The target is the cell division protein FtsQ/DivIB from Clostridioides difficile.

Target sequence: INLNENIFAYNFKDMKNKLIKNPYIENVEIKRKLPNKIIISLKEKEIFAVLKDEDNYCYINKKGNLLEELRGYNESKKELIVDVDYSVDDNKSIKFKNYKTKENVFKTLTYLKEEGIYRKINYVNLK

Starting minibinder sequence: NEEERKKKIYELIFIGPDGKPLAVEVKASKRTFEKLKNLLAFLFIENPDNDFTVHVWYNPETGRFTIIFEKKEE

Folding the sequences together gives this model.
């Protein structure tokens, strides 16, 4: 075990870089509190919608970026579902069937970012 | 889902063979902490395959969770 009681021996930049790789994390702040405490504050991305293609589900943020691939999903949760042809590549990037489909998804998500009259929408079919 | 997104304070305490603690306070939602707890622990422990005794302490007066990682033996 390599516990370092000297809180100045830890590399905060390296720790932040490891934490920010998590798709749910938007920003990381790390502070020391003498003599032996480290404080980590996480600013988190919000889940915006669920992409669905048959039995495949994933969470995406407001920009349409992948947050998490889901092993299963309970549609009774009433989160916004976008039914669309997509896949996830080896780099954890979302790929759509074609450019037109991608454009439709982003246009729909942009429209829904305008809060208000569409908050009651729980399902959108873009197939 | 508001409850899962509400920011909480988690205290991680790491105790090595000399018994001296390192305290790490994490301000995050429950959802995010649960997804990151292993990574958070491994930032301070280089050998992730070591056996650790994990103690979980809940203080009902403050609502604070404390998670203690103690190495079982040298």
């Amino acid at each position: 075990i390599n516990l370092n009681e000297n809180i100045f021996a830890y590399n905060f930049k390296d720790m932040k870089n490891k934490l920010i790789k998590n798709p749910y994390i938007e920003n990381v702040e790390i502070k020391r509190k003498l003599p032996n405490k480290i404080i980590i504050s996480l600013k988190e991305k919000e889940i915006f919608a669920v992409l669905k293609d048959e039995d495949n589900y994933c969470y995406i943020n407001k920009k349409g970026n992948l947050l998490e691939e889901l092993r299963g999903y309970n549609e009774s949760k009433k989160e916004l579902i976008v039914d669309v042809d997509y896949s996830v590549d080896d780099n954890k990037s979302i790929k759509f069937k074609n450019y037109k489909t991608k454009e439709n998804v982003f246009k729909t998500l942009t429209y829904l970012k305008e809060e208000g009259i569409y908050r009651k929408i729980n399902y959108v079919n873009l197939k | 889902n508001e409850e899962e997104r509400k920011k909480k304070i988690y205290e991680l305490i790491f105790i090595g063979p000399d018994g001296k603690p390192l305290a790490v306070e994490v301000k995050a939602s429950k959802r995010t902490f649960e997804k990151l707890k292993n990574l958070l622990a491994f930032l301070f422990i280089e050998n992730p395959d070591n056996d650790f005794t994990v103690h979980v302490w809940y203080n009902p007066e403050t609502g604070r969770f404390t998670i203690i990682f103690e190495k079982k033996e040298e």

All structures and changes in binding described here are computed predictions, not measurements.

In the K7W+F44M mutant, the predicted bond with the target is weaker than in the starting design. The binder's loop residue K7 hydrogen-bonds to the backbone of target L42, whereas tryptophan finds no stable partner. In the binder's helix, F44 rests against target Y10, M15 and I38; methionine keeps only Y10, adding a backbone hydrogen bond to it. Either replacement could be responsible.

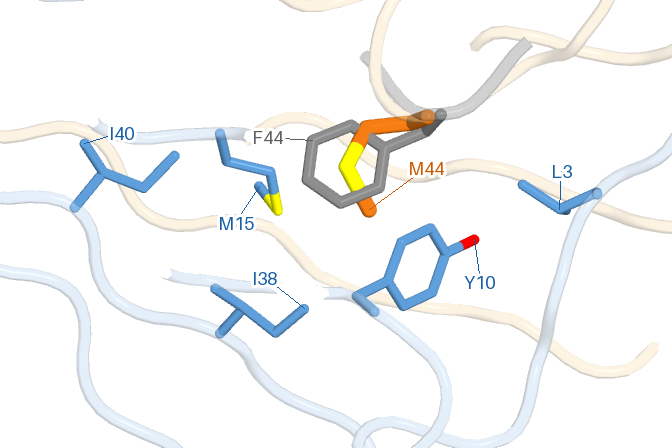
F44M near target Y10, M15 and I38, with the old side chain gray, the new one orange and target residues blue. In every panel, a dashed line is a polar contact in that particular model; only those that persist from model to model count as bonds in the text.

In terms of predicted binding, S29N+R31I+T32H is a step backward from the starting design. Binder S29 and T32, just before and within the helix, both hydrogen-bond to target E44. N29 retains only the backbone bond, H32 loses contact, and I31 gives up arginine's marginal approach to target I47 and Y59. The looser hold on E44 is a plausible cause.

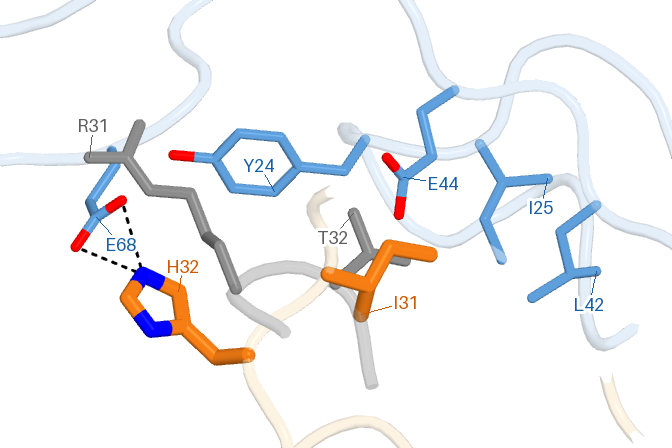
T32H and R31I near target Y24, E44 and E68, with the old binder laid onto the new pose.

E25V+T32I improves modelled target engagement and becomes the best design so far. In the binder's second strand, V25 gives up a salt bridge to target K37 but keeps the packing on K37 and I39 and the backbone pairing with I38 and I40. I32 trades threonine's hydrogen bond for broader packing against target Y24, I25, L42 and E44. Binder R31 now forms a salt bridge with E44, and binder R64 no longer lies near the like-charged K37. Added nonpolar burial may help, though neither replacement is tested alone.

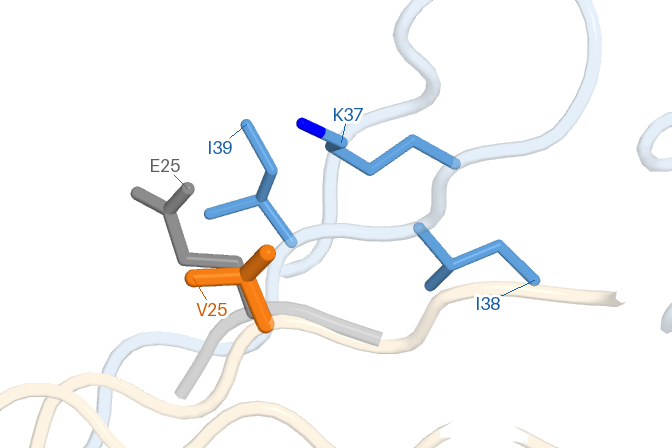
E25V beside target K37, I38 and I39.

The predicted verdict on R31Y is improved binding, and it is carried forward. This helix position of the binder abandons its salt bridge to target E44 and its packing on I47. Tyrosine instead lies against target Y24 and hydrogen-bonds to E68, a pairing of ring and hydroxyl that apparently suits this partly aromatic, partly acidic surface.

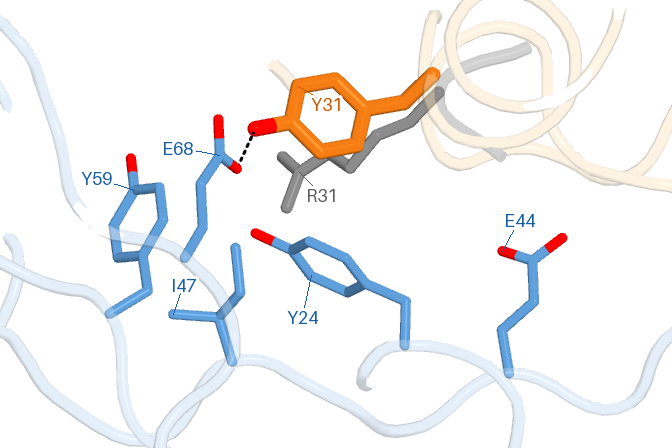
R31Y among target Y24, E44, I47 and E68.

In the P21S mutant, the computed bond is about as strong as in the best design so far, and the replacement is not kept. Serine, in the binder's second strand, preserves the backbone hydrogen bond to target N36 and adds a side-chain bond to it. The new bond brings no evident benefit.

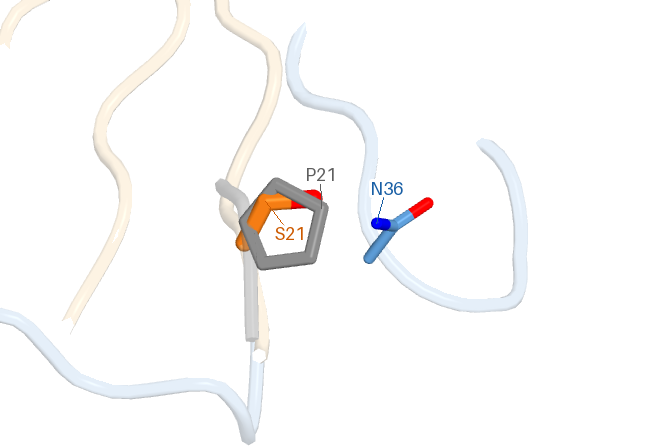
P21S beside target N36.

For predicted binding, L22Q is a setback relative to the best design so far. Binder L22, on the same strand, packs against target Y10 and I38. Glutamine instead hydrogen-bonds to Y10 and the backbone of N4, which seemingly fails to make up for the lost hydrophobic contact.

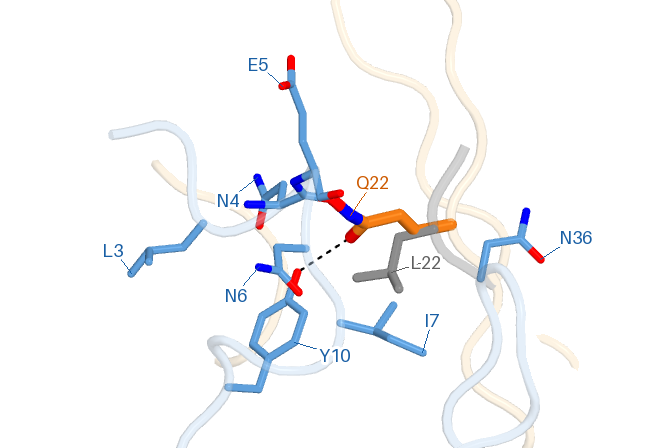
L22Q near target N4, I7 and Y10.

V25P+L39A+F44L sharply reduces modelled engagement. The complex cannot be placed reliably, so only the former contacts offer clues. Proline lacks the amide hydrogen that binder V25 uses in strand pairing, alanine shortens the side chain resting on target L19, and leucine removes the ring that meets target Y10, M15, I38 and I40. Their separate effects are unknown.

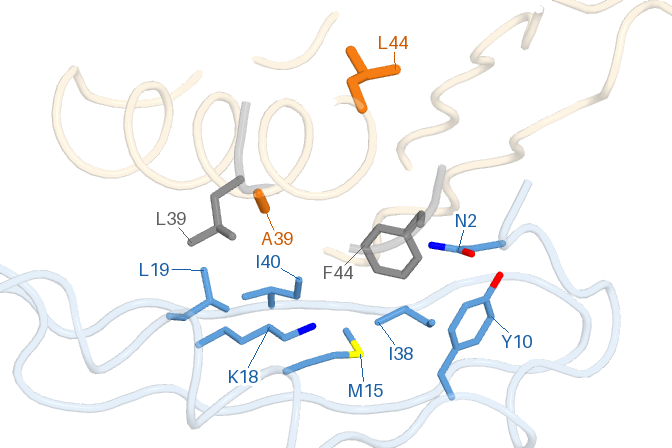
F44L and L39A near target Y10, M15 and L19, with the variant laid onto the earlier design's pose.

Predicted binding improves with K20S+P21S+K71D, and all three replacements join the best design so far. Binder K20 has no lasting contact at this stage, whereas S20 hydrogen-bonds to the backbone of target L3. S21 again bonds to target N36, and D71, in the binder's last strand, loses a faint contact with target I1. Binder L22 also gains packing against target L3, I7 and K37. Since P21S alone is neutral, the gain probably involves one of the other replacements or the combination.

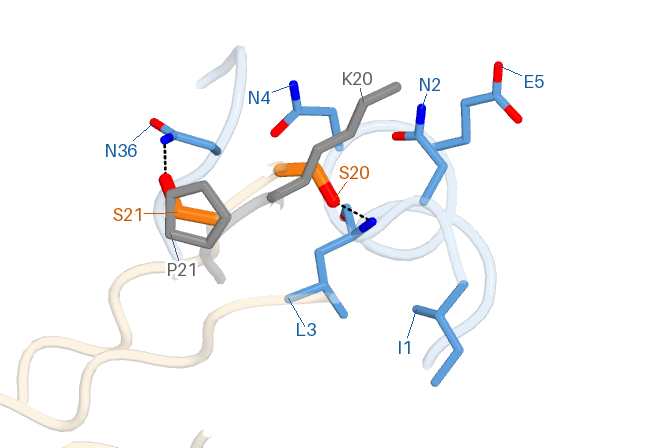
K20S and P21S near target L3 and N36.

In the S29N mutant, the predicted bond is much weaker than in the best design so far. Asparagine keeps a side-chain hydrogen bond to target E44 but loses the backbone one, and the salt bridge from binder K35 to target E68 disappears. Both mutants carrying N29 lose part of the bonding to E44, suggesting that the shorter serine fits this loop better.

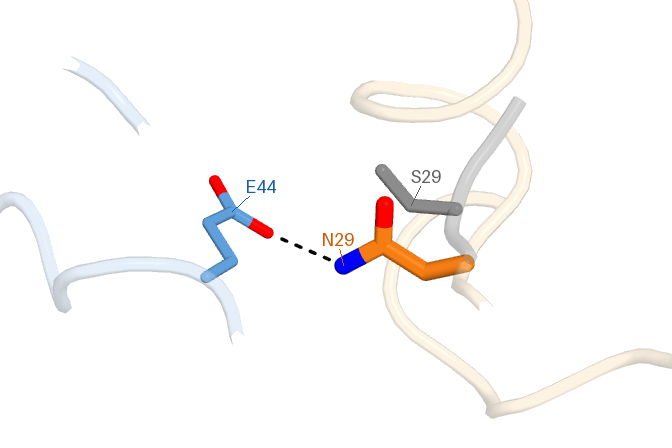
S29N beside target E44.

In computed binding, L36N is a large step backward. The binder's helix residue L36 packs against target N22 and I25, while asparagine only grazes these and L19. Binder S29 also loses its backbone bond to target E44. A smaller, polar side chain probably seats the helix less well.

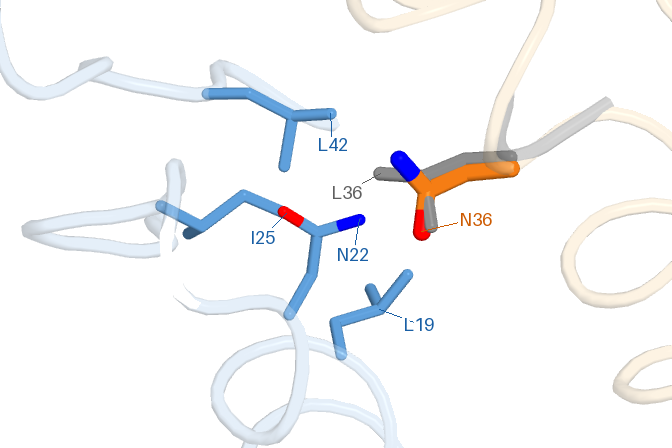
L36N near target L19, N22 and I25.

V25E+F44V lowers predicted engagement relative to the best design so far. Binder E25 restores the salt bridge to target K37 and keeps the strand pairing, although binder R64 again approaches that lysine. V44 loses all of phenylalanine's packing, leaving a backbone hydrogen bond to target Y10. Binder S20 and L22 also release target L3. The lost packing is a likely contributor, but it is not isolated.

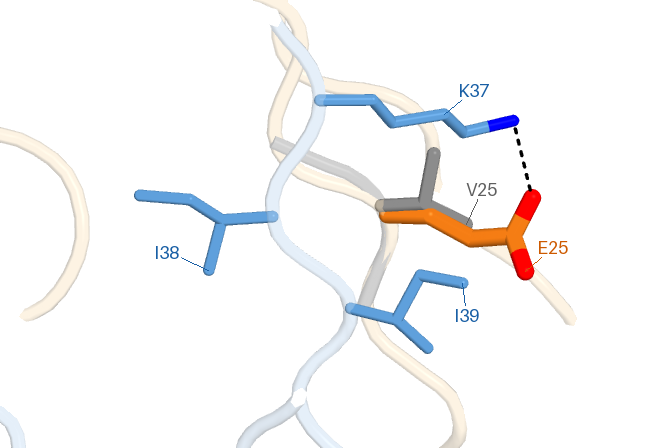
V25E beside target K37, I38 and I39.

The computed verdict on F14M+I15L+L43F is steady binding, so the best design so far stands. In the binder's first strand, M14 packs more closely on target L3, while position 15 still only brushes it. In the helix, F43 keeps target M15 and K18 and exchanges L19 for D14. Binder S21 loses its bonds to target N36, so gains and losses may cancel.

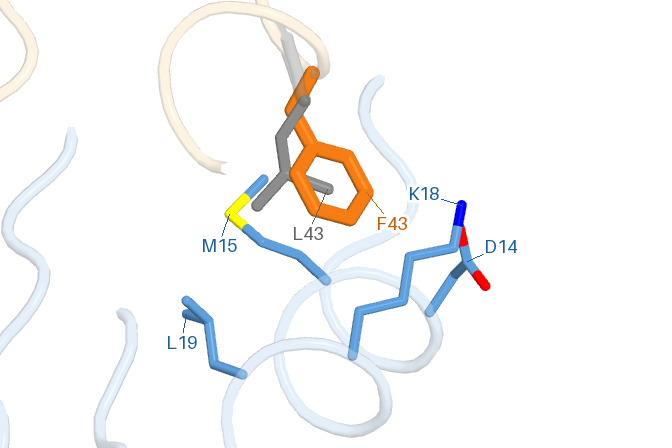
L43F near target D14, M15, K18 and L19.

In the R5L+P17N+E46A mutant, the bond with the target is predicted to be far weaker, and no dependable arrangement emerges. All three are binder loop positions. R5 had formed a salt bridge with target E44 and a hydrogen bond to the K45 backbone, neither possible for a leucine side chain. P17 had rested on target I1, and E46 had scarcely reached Y10. Losing the arginine is a reasonable but untested explanation.

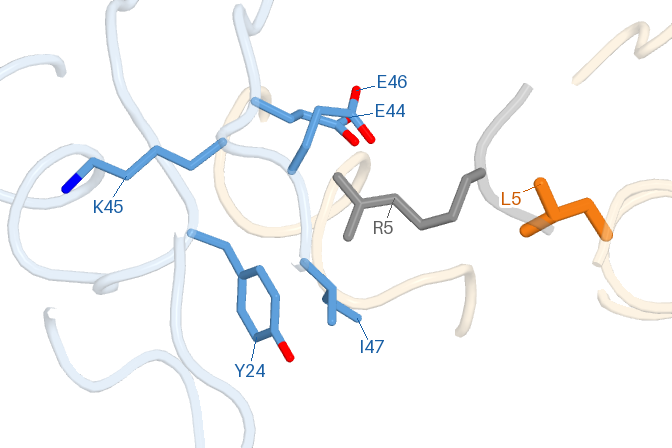
R5L near target E44 and K45, with the variant laid onto the earlier design's pose.

L40G is a major loss in predicted binding. Binder L40 packs against target L19, whereas glycine makes no stable contact, and the salt bridge from binder R5 to target E44 also breaks. Glycine probably leaves a cavity and may destabilize the helix.

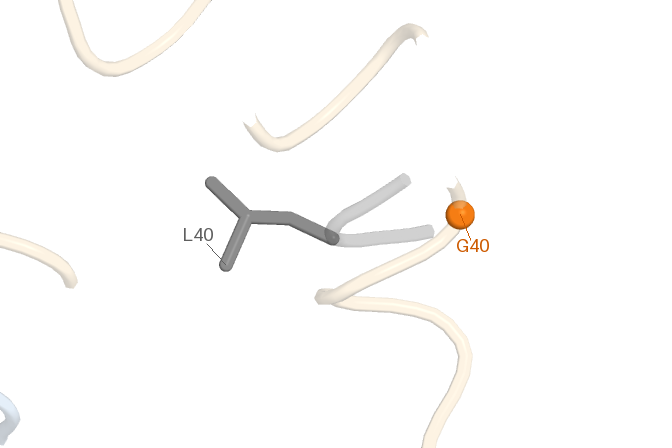
L40G, with the old binder laid onto the new pose and no target residue close enough to be drawn.

D18V+F52W greatly reduces modelled engagement and leaves the binder's position uncertain. Its loop residue D18 had only skirted target I1 and N2, and F52, in the third strand, had packed on I1. These modest contacts do not explain so large a loss.

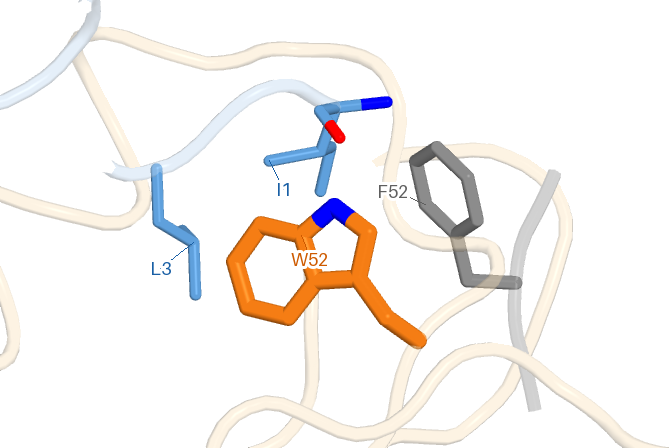
F52W near target I1 and L3, with the variant laid onto the earlier design's pose.

With A28K, predicted binding worsens sharply, again without a reliable model of the complex. Binder A28 ends the paired strand and sits against target L42. A long, charged side chain probably cannot fit where this methyl group lies.

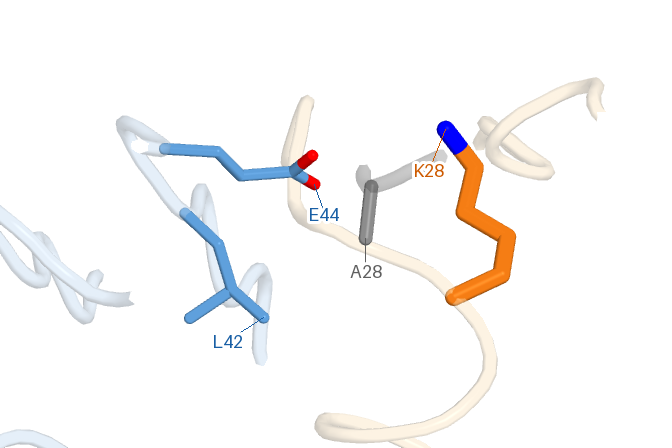
A28K near target L42 and E44, with the variant laid onto the earlier design's pose.

The best design overall carries K20S+P21S+E25V+R31Y+T32I+K71D. It has a confidently modelled interface and is predicted to bind far better than the starting design.

Final sequence: NEEERKKKIYELIFIGPDGSSLAVVVKASKYIFEKLKNLLAFLFIENPDNDFTVHVWYNPETGRFTIIFEDKEE

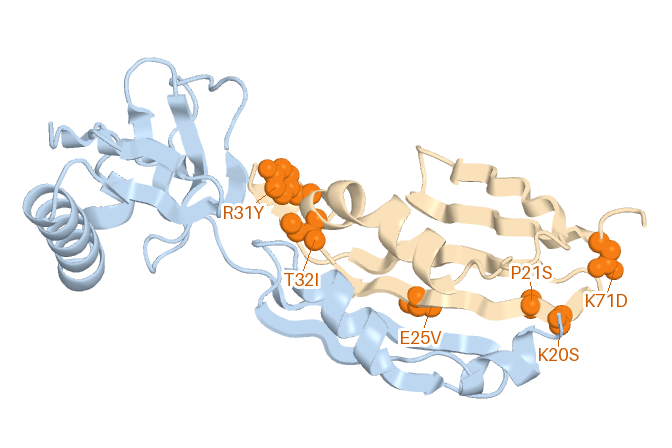
The final complex, with the target pale blue, the binder pale orange and side chains that differ from the start as orange spheres.

The predictions favor a binder that pairs a strand with target N36 to L42, through binder A23, V25 and K27, and lays a hydrophobic helix face alongside it. The strand does best with leucine at 22 and a small residue at 28. The helix favors leucines at 36, facing target N22 and I25, and at 40, facing L19. Tyrosine at 31 suits target Y24 and E68, and serine at 29 suits E44. Evidence from combined replacements also supports R5, S20, V25, I32 and the aromatic F44, while position 43 appears to tolerate leucine or phenylalanine.

The models disfavor polar residues at binder positions 22 and 36, glycine at 40, asparagine at 29, lysine at 28 and, less certainly, proline at 25. They suggest that an added hydrogen bond or salt bridge is a poor trade when it costs nonpolar packing.